# A nanobody against a response regulator receiver domain

The target was a response regulator with CheY-like receiver, AAA-type ATPase and DNA-binding domains, represented here by its receiver domain. Its site combined an acidic helix bearing exposed hydrophobic residues with the edge of a neighbouring β-strand.

Target sequence: MPTILILEDEPFIALDIETVLEECGQRSFVTLSTGSDALSWLKENSPSAAIVDPRLSDGVCTAVARHLVDSDIPFIVYSGETESVSELEPAFAEGHLLMKPASPEQLVEAVETALYGSDRRRKSGT

Starting nanobody: QVQLQESGGGLVQAGGSLRLSCAASGRTFSIDIVGWFRQAPGTEREFVAAIDVDDGSTYYADSVKGRFTISIDKAKNTVYLQMNSLKPEDTAVYYCAARSQDKNYISTIYWGQGTQVTVSS

A model of the two together, with the target as the first chain:
């Protein structure tokens, strides 16, 4: 059963994500609210995918994004801001950008693509 | 392991009030947030309100802010949603959801069966 890491410091946003994903399939979730807790968890664990708010209570989670890229863990950048997060840290460009608020359908599609889409897609979709 | 029982739904005229209750039973000690969601036919489920069990912080969707109030009675393991100034667009099935998080940060969501709220114009 795939484990999804959710990195979000707003409790109701985390609850909403969890409820959407549960309705569309039983998923194992680990929900953390700081980049430092996520790094500690990632030292001993490897999720199948991650959903990451780039801004957390302890700052922009640049080290987490780098770890996810270095470990080849697919991830979604779930952002409420319109500016490009990849200008803050290039590792974020390796994630799939999803703008808050996302519909349930958008969130499920992004997660399914992260979990299963690498089998079928090349980086240049031409 | 956690059961949620909603009550208090019904039919009310626009401008009226209802109070929904969500009573939790079972292994409730690890519940950290309780929320209300609603869904009308032909629409996506939408967040309404939530309360952090530990510090009492409350969160509201913009569409209900100022009209709805979420509260908790920890002694009764019950969360309430006071709905005032009801509008026809508040008509929906209202669901209580509770998040439990274990010592390894694994989340489990428990749902009630829903209670119908119908607001007539």
């Amino acid at each position: 059963m795939p484990t999804i890491l959710i990195l979000e410091d707003e409790p109701f946003i985390a609850l909403d994500i969890e409820t959407v994903l549960e309705e569309c399939g039983q998923r194992s979730f680990v929900t953390l609210s700081t980049g430092s807790d996520a790094l500690s968890w990632l030292k001993e664990n490897s999720p199948s995918a991650a959903i990451v708010d780039p801004r957390l209570s302890d700052g922009v989670c640049t080290a987490v994004a780098r770890h996810l890229v270095d470990s080849d863990i697919p991830f979604i950048v779930y952002s409420g801001e319109t500016e490009s997060v990849s200008e803050l840290e290039p590792a974020f460009a390796e994630g799939h950008l999803l703008m808050k608020p996302a519909s349930p359908e958008q969130l499920v599609e992004a997660v399914e693509t992260a979990l299963y889409g690498s089998d079928r897609r090349r980086k240049s979709g031409t | 392991q956690v059961q949620l029982q909603e009550s208090g739904g019904g039919l009310v005229q626009a401008g009226g009030s209802l109070r929904l209750s969500c009573a939790a039973s079972g292994r409730t000690f690890s519940i950290d947030i309780v929320g209300w969601f609603r869904q009308a036919p032909g629409t996506e489920r939408e967040f309404v309100a939530a309360i952090d069990v530990d510090d009492g912080s409350t969160y509201y969707a913009d569409s209900v802010k100022g009209r709805f109030t979420i509260s908790i009675d920890k002694a009764k393991n019950t969360v309430y949603l006071q709905m005032n100034s009801l509008k026809p667009e508040d008509t929906a099935v209202y669901y209580c959801a509770a998040r439990s998080q274990d010592k390894n940060y694994i989340s489990t969501i428990y749902w009630g069966q829903g209670t119908q709220v119908t607001v007539s114009s």

Numbering is sequential along each chain and follows no antibody scheme. All structures and binding outcomes described here were computed rather than measured.

Initially, the binder's framework, CDR1 and CDR2 met the target helix between Pro11 and Glu23, while CDR3 spanned helix and strand. Each candidate introduced swaps into the reference, the best nanobody so far.

## 1. p.Asn104Trp and p.Ile109Arg

In CDR3, Asn104 grazed target Val30 and Trp41, while Ile109 rested against target Glu18, Thr19 and Glu22. Predicted affinity was severely compromised, and the reference stood. No reliable pose emerged. Arginine may have fitted poorly despite the nearby glutamates, but its effect could not be separated from tryptophan's.

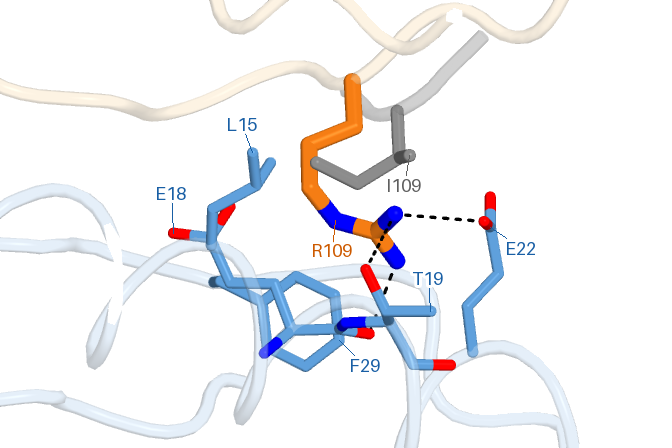
The p.Ile109Arg swap beside target Glu18, Thr19 and Glu22, with the old side chain gray, the new orange and target residues blue. These views use one predicted model apiece and draw its polar contacts as dashes; some don't hold up in repeat predictions, and the text doesn't count them.

## 2. p.Asn104Val and p.Tyr105Glu

Next to the lightly engaged Asn104, binder Tyr105 lay against target Leu32 and shared a backbone hydrogen bond with target Thr31. Judged against the reference, the pair diminished predicted binding and was dropped. The binder could not be placed with confidence, leaving the cause unresolved.

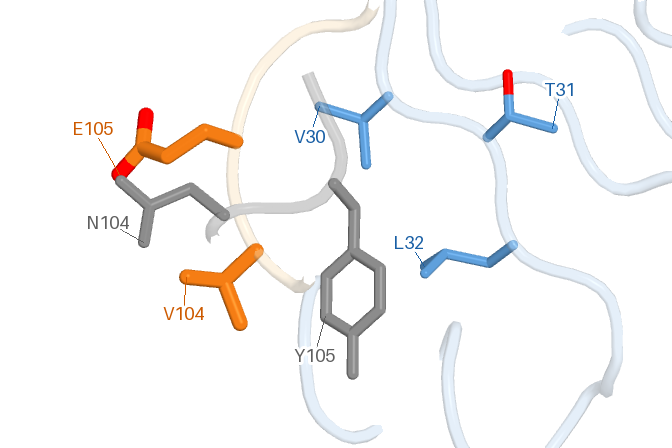
The p.Tyr105Glu and p.Asn104Val swaps beside target Val30, Thr31 and Leu32.

## 3. p.Ile109Thr

This candidate changed only binder Ile109, which covered target Glu18, Thr19 and Glu22. The modelled consequence for complex formation was a loss, so isoleucine stayed. No dependable pose was obtained, but the smaller, polar threonine probably offered less to the helix, where even glutamates present hydrocarbon stems for packing.

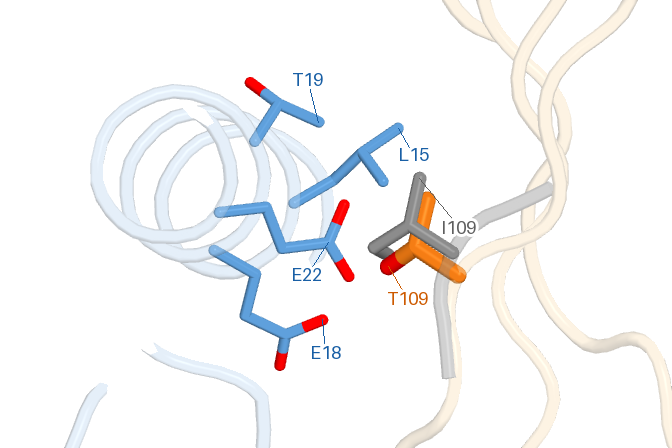
The p.Ile109Thr swap beside target Leu15, Glu18, Thr19 and Glu22.

## 4. p.Tyr105Asp

Binder Tyr105, the partner of target Thr31 and Leu32, was now replaced alone. Predicted affinity improved, and this candidate became the reference.

Aspartate kept the Leu32 contact but lost the backbone bond. Elsewhere, binder Ile33 reached target Phe12, binder Arg99 reached target Ala14 and Leu15, and binder Glu44 no longer lay near the like-charged target Glu105. Removing the ring may have let the nanobody settle differently against the helix.

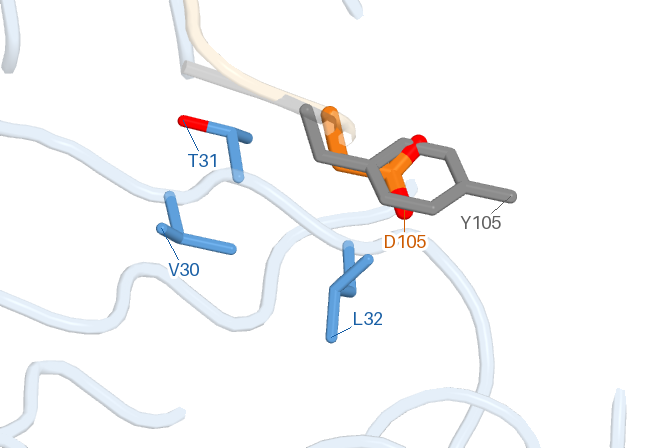
The p.Tyr105Asp swap beside target Val30, Thr31 and Leu32.

## 5. p.Asp32Leu, p.Ile33Glu and p.Asp105Asn

In CDR1, Asp32 contacted target Pro11, and Ile33 contacted target Pro11, Phe12 and Leu15. Binder Asp105 met target Leu32. Against the reference, these swaps greatly diminished computed binding and were discarded. No credible pose remained. Placing glutamate against a hydrophobic patch was a plausible cause, since stripping water from a charge is costly, but that swap was never isolated.

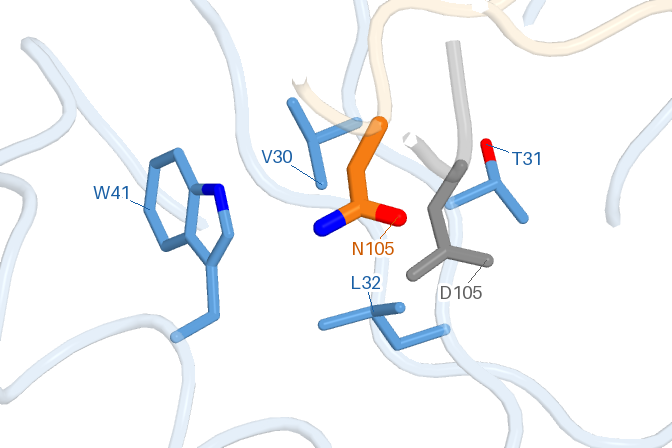
The p.Asp105Asn swap beside target Val30, Thr31, Leu32 and Trp41.

## 6. p.Ile106Gln and p.Ile109Leu

In CDR3, Ile106 brushed target Phe29 and Val30, while Ile109 now lay on target Leu15, Glu18 and Thr19. The predicted consequence for complex formation was a loss, and the reference was retained.

Binder Gln106 hydrogen-bonded to target Ser28 and met Val30, while binder Leu109 covered target Glu18, Thr19 and Glu22. Binder Ser107 gained a backbone bond to target Phe29. However, binder Ala50 lost target Phe12, and binder Arg99 lost target Ala14 and Leu15. Poorer helix packing may have outweighed the new bonds.

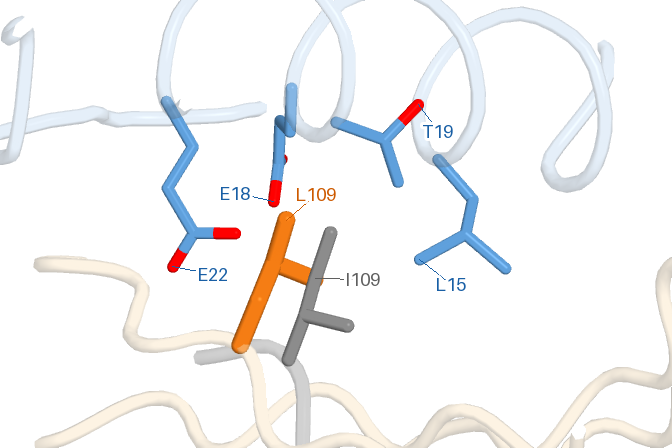
The p.Ile109Leu swap beside target Leu15, Glu18, Thr19 and Glu22.

## 7. p.Asn104Tyr and p.Ile106Tyr

Binder Asn104 had no lasting partner in this reference, and binder Ile106 only skimmed target Phe29 and Val30. Modelled affinity improved, and both tyrosines were carried forward.

Tyr106 spread across target Ser28, Phe29 and Val30, whereas Tyr104 just reached target Asp37, which formed a salt bridge with binder Lys103. Binder Ser107 traded its hydrogen bond to target Glu18 for bonds to the target backbone at Phe29 and Thr31. Closer engagement of the strand probably helped, though neither tyrosine could be credited alone.

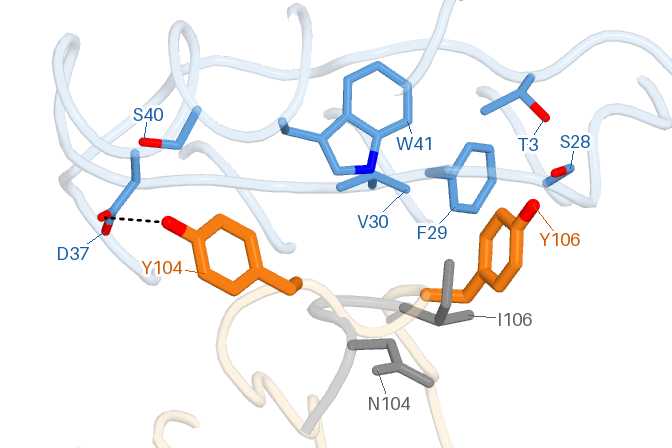
The p.Ile106Tyr and p.Asn104Tyr swaps beside target Ser28, Phe29, Val30 and Asp37.

## 8. p.Asp52Leu, p.Ser107Val and p.Ile109Leu

Asp52 in CDR2 grazed target Pro11. Binder Ser107 hydrogen-bonded to target Phe29 and Thr31, and binder Ile109 rested on target Glu18 and Thr19. Judged against the reference, this candidate conferred improved predicted binding and replaced it.

Binder Leu52 packed against target Pro11 and Phe12. Binder Val107 gave up the Thr31 bonds but kept the backbone pairing and pressed against target Glu18 and Phe29, while binder Leu109 added target Glu22. Extra nonpolar contact likely explained the gain. Because Leu109 also appeared in candidate 6, its own contribution remained uncertain.

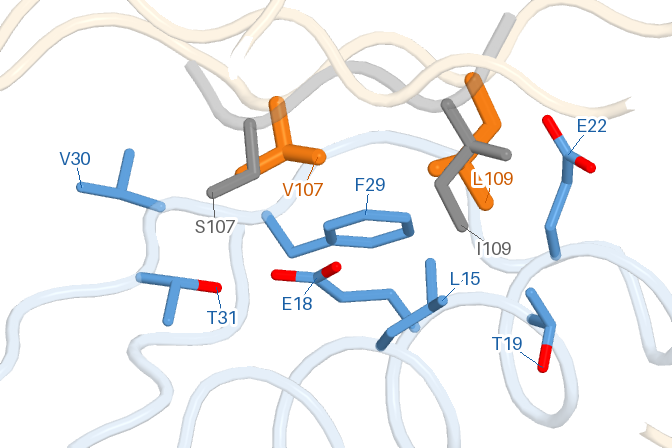
The p.Ile109Leu and p.Ser107Val swaps beside target Glu18, Thr19, Glu22 and Phe29.

## 9. p.Tyr59Leu and p.Asp105Gly

Tyr59 in CDR2 lay against target Phe12, and binder Asp105 by now only brushed target Val30. The computed consequence for complex formation was a gain, and both swaps entered the reference.

Leucine preserved the Phe12 contact, and glycine restored the backbone bond to target Thr31, although the salt bridge to target Asp37 disappeared. Glycine's conformational freedom may have eased strand pairing in this version of the loop, but leucine could also have contributed.

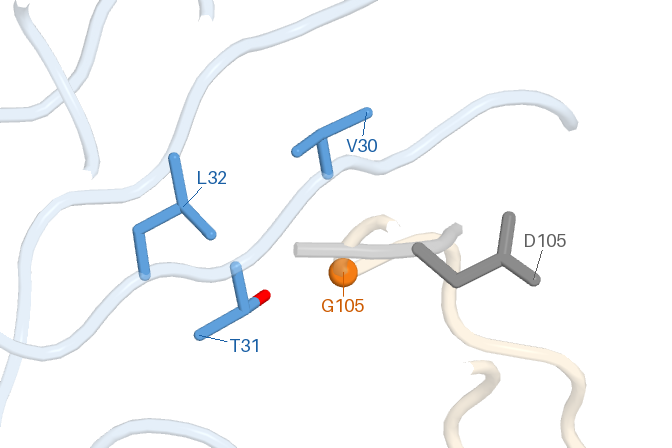
The p.Asp105Gly swap beside target Val30, Thr31 and Leu32, with the old binder superposed on the new pose.

## 10. p.Gly56Ala and p.Ser100Thr

Neither Gly56 in CDR2 nor Ser100 in CDR3 touched the target consistently. Predicted affinity was essentially unaltered, and the reference stood. The replacements were equally unengaged, so their added methyl groups presumably lay outside the interface.

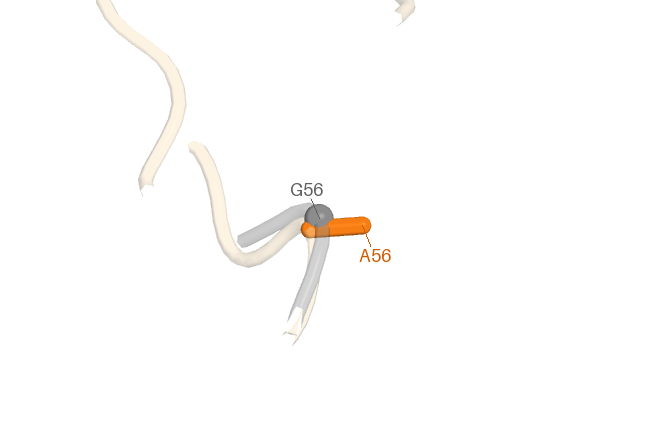
The p.Gly56Ala swap, with no target residue near enough to draw.

## 11. p.Phe29Ser and p.Tyr104Asn

The binder's own Phe29, in CDR1, had no stable target contact, and its Tyr104 skimmed target Val30, Leu32 and Trp41. Against the reference, the pair conferred no clear change in modelled binding and was not kept. Serine stayed unengaged and asparagine made the same glancing contacts, suggesting that neither ring was needed.

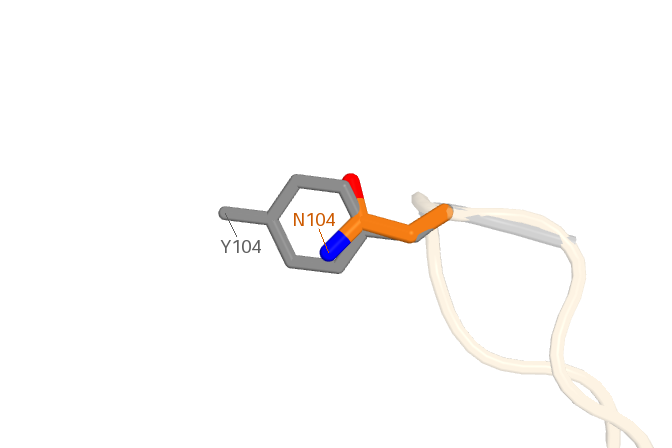
The p.Tyr104Asn swap, with no target residue within drawing range.

## 12. p.Ile51Val, p.Thr58Leu and p.Tyr106Arg

Ile51 and Thr58 in CDR2 lay at the fringe of target Phe12, while binder Tyr106 rested on target Val30. No appreciable difference in complex formation was predicted, and the reference remained. The CDR2 replacements stayed marginal, and arginine only grazed target Phe29 and Val30. The tyrosine's packing seemed dispensable by this stage.

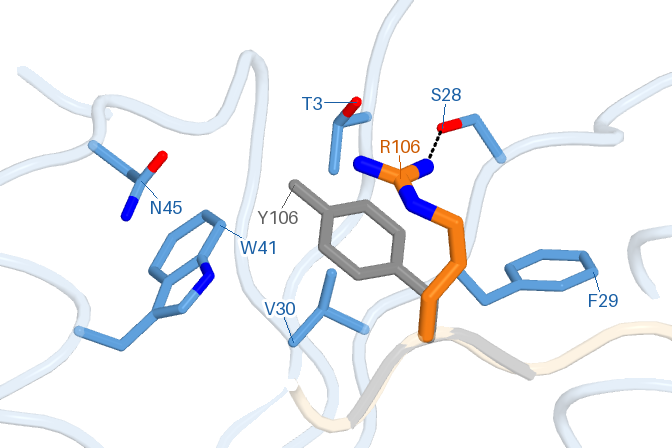
The p.Tyr106Arg swap beside target Ser28, Phe29, Val30 and Trp41.

## 13. p.Ala50Pro

Ala50 in CDR2 sat against target Phe12. Expected affinity was about the same, so alanine stayed. Proline kept that contact, and binder Ile33 also reached Phe12. Either compact nonpolar residue apparently suited the position.

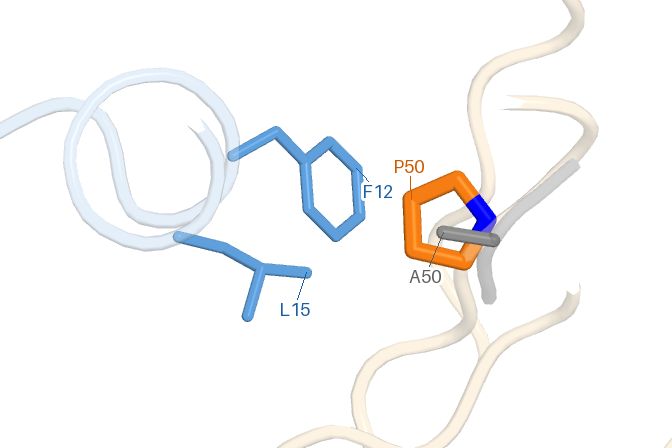
The p.Ala50Pro swap beside target Phe12 and Leu15.

## 14. p.Ile51Glu, p.Arg99Lys and p.Tyr106Ser

Binder Ile51 brushed target Phe12, and binder Tyr106 met target Val30. Arg99 in CDR3 lay along target Leu15 and formed a salt bridge with target Glu18. Judged against the reference, the swaps left predicted binding much the same and were not adopted.

Lysine reproduced arginine's contacts, probably because both carry a positive charge on a long hydrocarbon stem. Glutamate remained peripheral, and serine touched the strand only lightly.

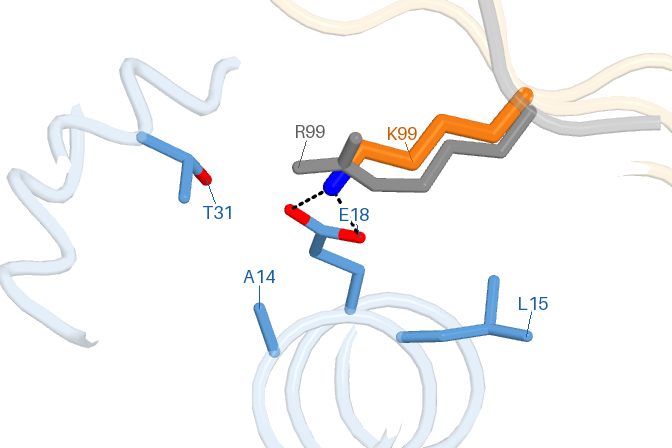
The p.Arg99Lys swap beside target Ala14, Leu15, Glu18 and Thr31.

## 15. p.Ser57Asn

Ser57 in CDR2 made slight contact with target Phe12. The swap made no evident difference to computed complex formation, and the reference was kept. Asparagine's contact was just as slight, probably too marginal to matter.

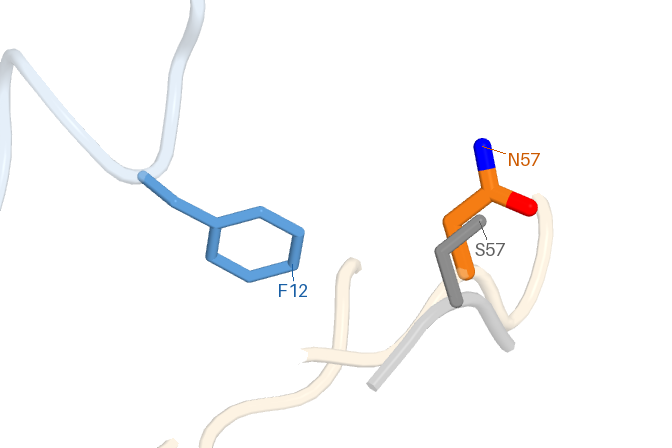
The p.Ser57Asn swap beside target Phe12.

## The final design and the target's preferences

Candidate 9 was the best overall, with far better predicted binding than the start. It carried p.Asp52Leu, p.Tyr59Leu, p.Asn104Tyr, p.Tyr105Gly, p.Ile106Tyr, p.Ser107Val and p.Ile109Leu, and its interface was modelled with confidence.

Final nanobody: QVQLQESGGGLVQAGGSLRLSCAASGRTFSIDIVGWFRQAPGTEREFVAAILVDDGSTLYADSVKGRFTISIDKAKNTVYLQMNSLKPEDTAVYYCAARSQDKYGYVTLYWGQGTQVTVSS

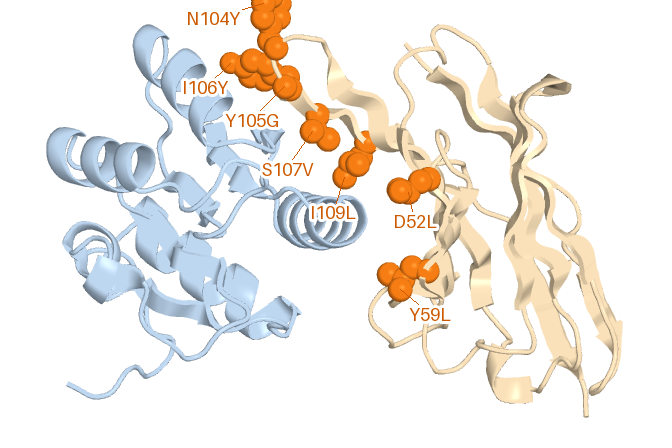
The final complex, with the target pale blue, the binder pale orange and side chains differing from the start as orange spheres.

The predictions favored nonpolar cover for target Pro11, Phe12 and Leu15, supplied by binder Ile33, Ala50, Leu52 and Leu59. Further along the helix, they favored isoleucine or leucine at binder position 109 and accepted arginine or lysine at 99, opposite target Glu18. Framework residues Phe37, Arg45 and Trp111 engaged target Thr19, Glu22 and Glu23 between them, but were never varied.

At the strand, the favored design paired the backbones of binder Gly105 and Val107 with target Thr31 and Phe29, supported by a hydrogen bond from binder Gln101. In that setting, binder positions 104 and 106 tolerated change, as did the fringe of CDR2.

The clearest swap to avoid was threonine at binder position 109. Arginine there and glutamate at 33 were also suspect, though each was tested only alongside other swaps. Despite the site's acidity, the predictions favored hydrophobic packing and backbone pairing, and showed no gain for either candidate that introduced an arginine.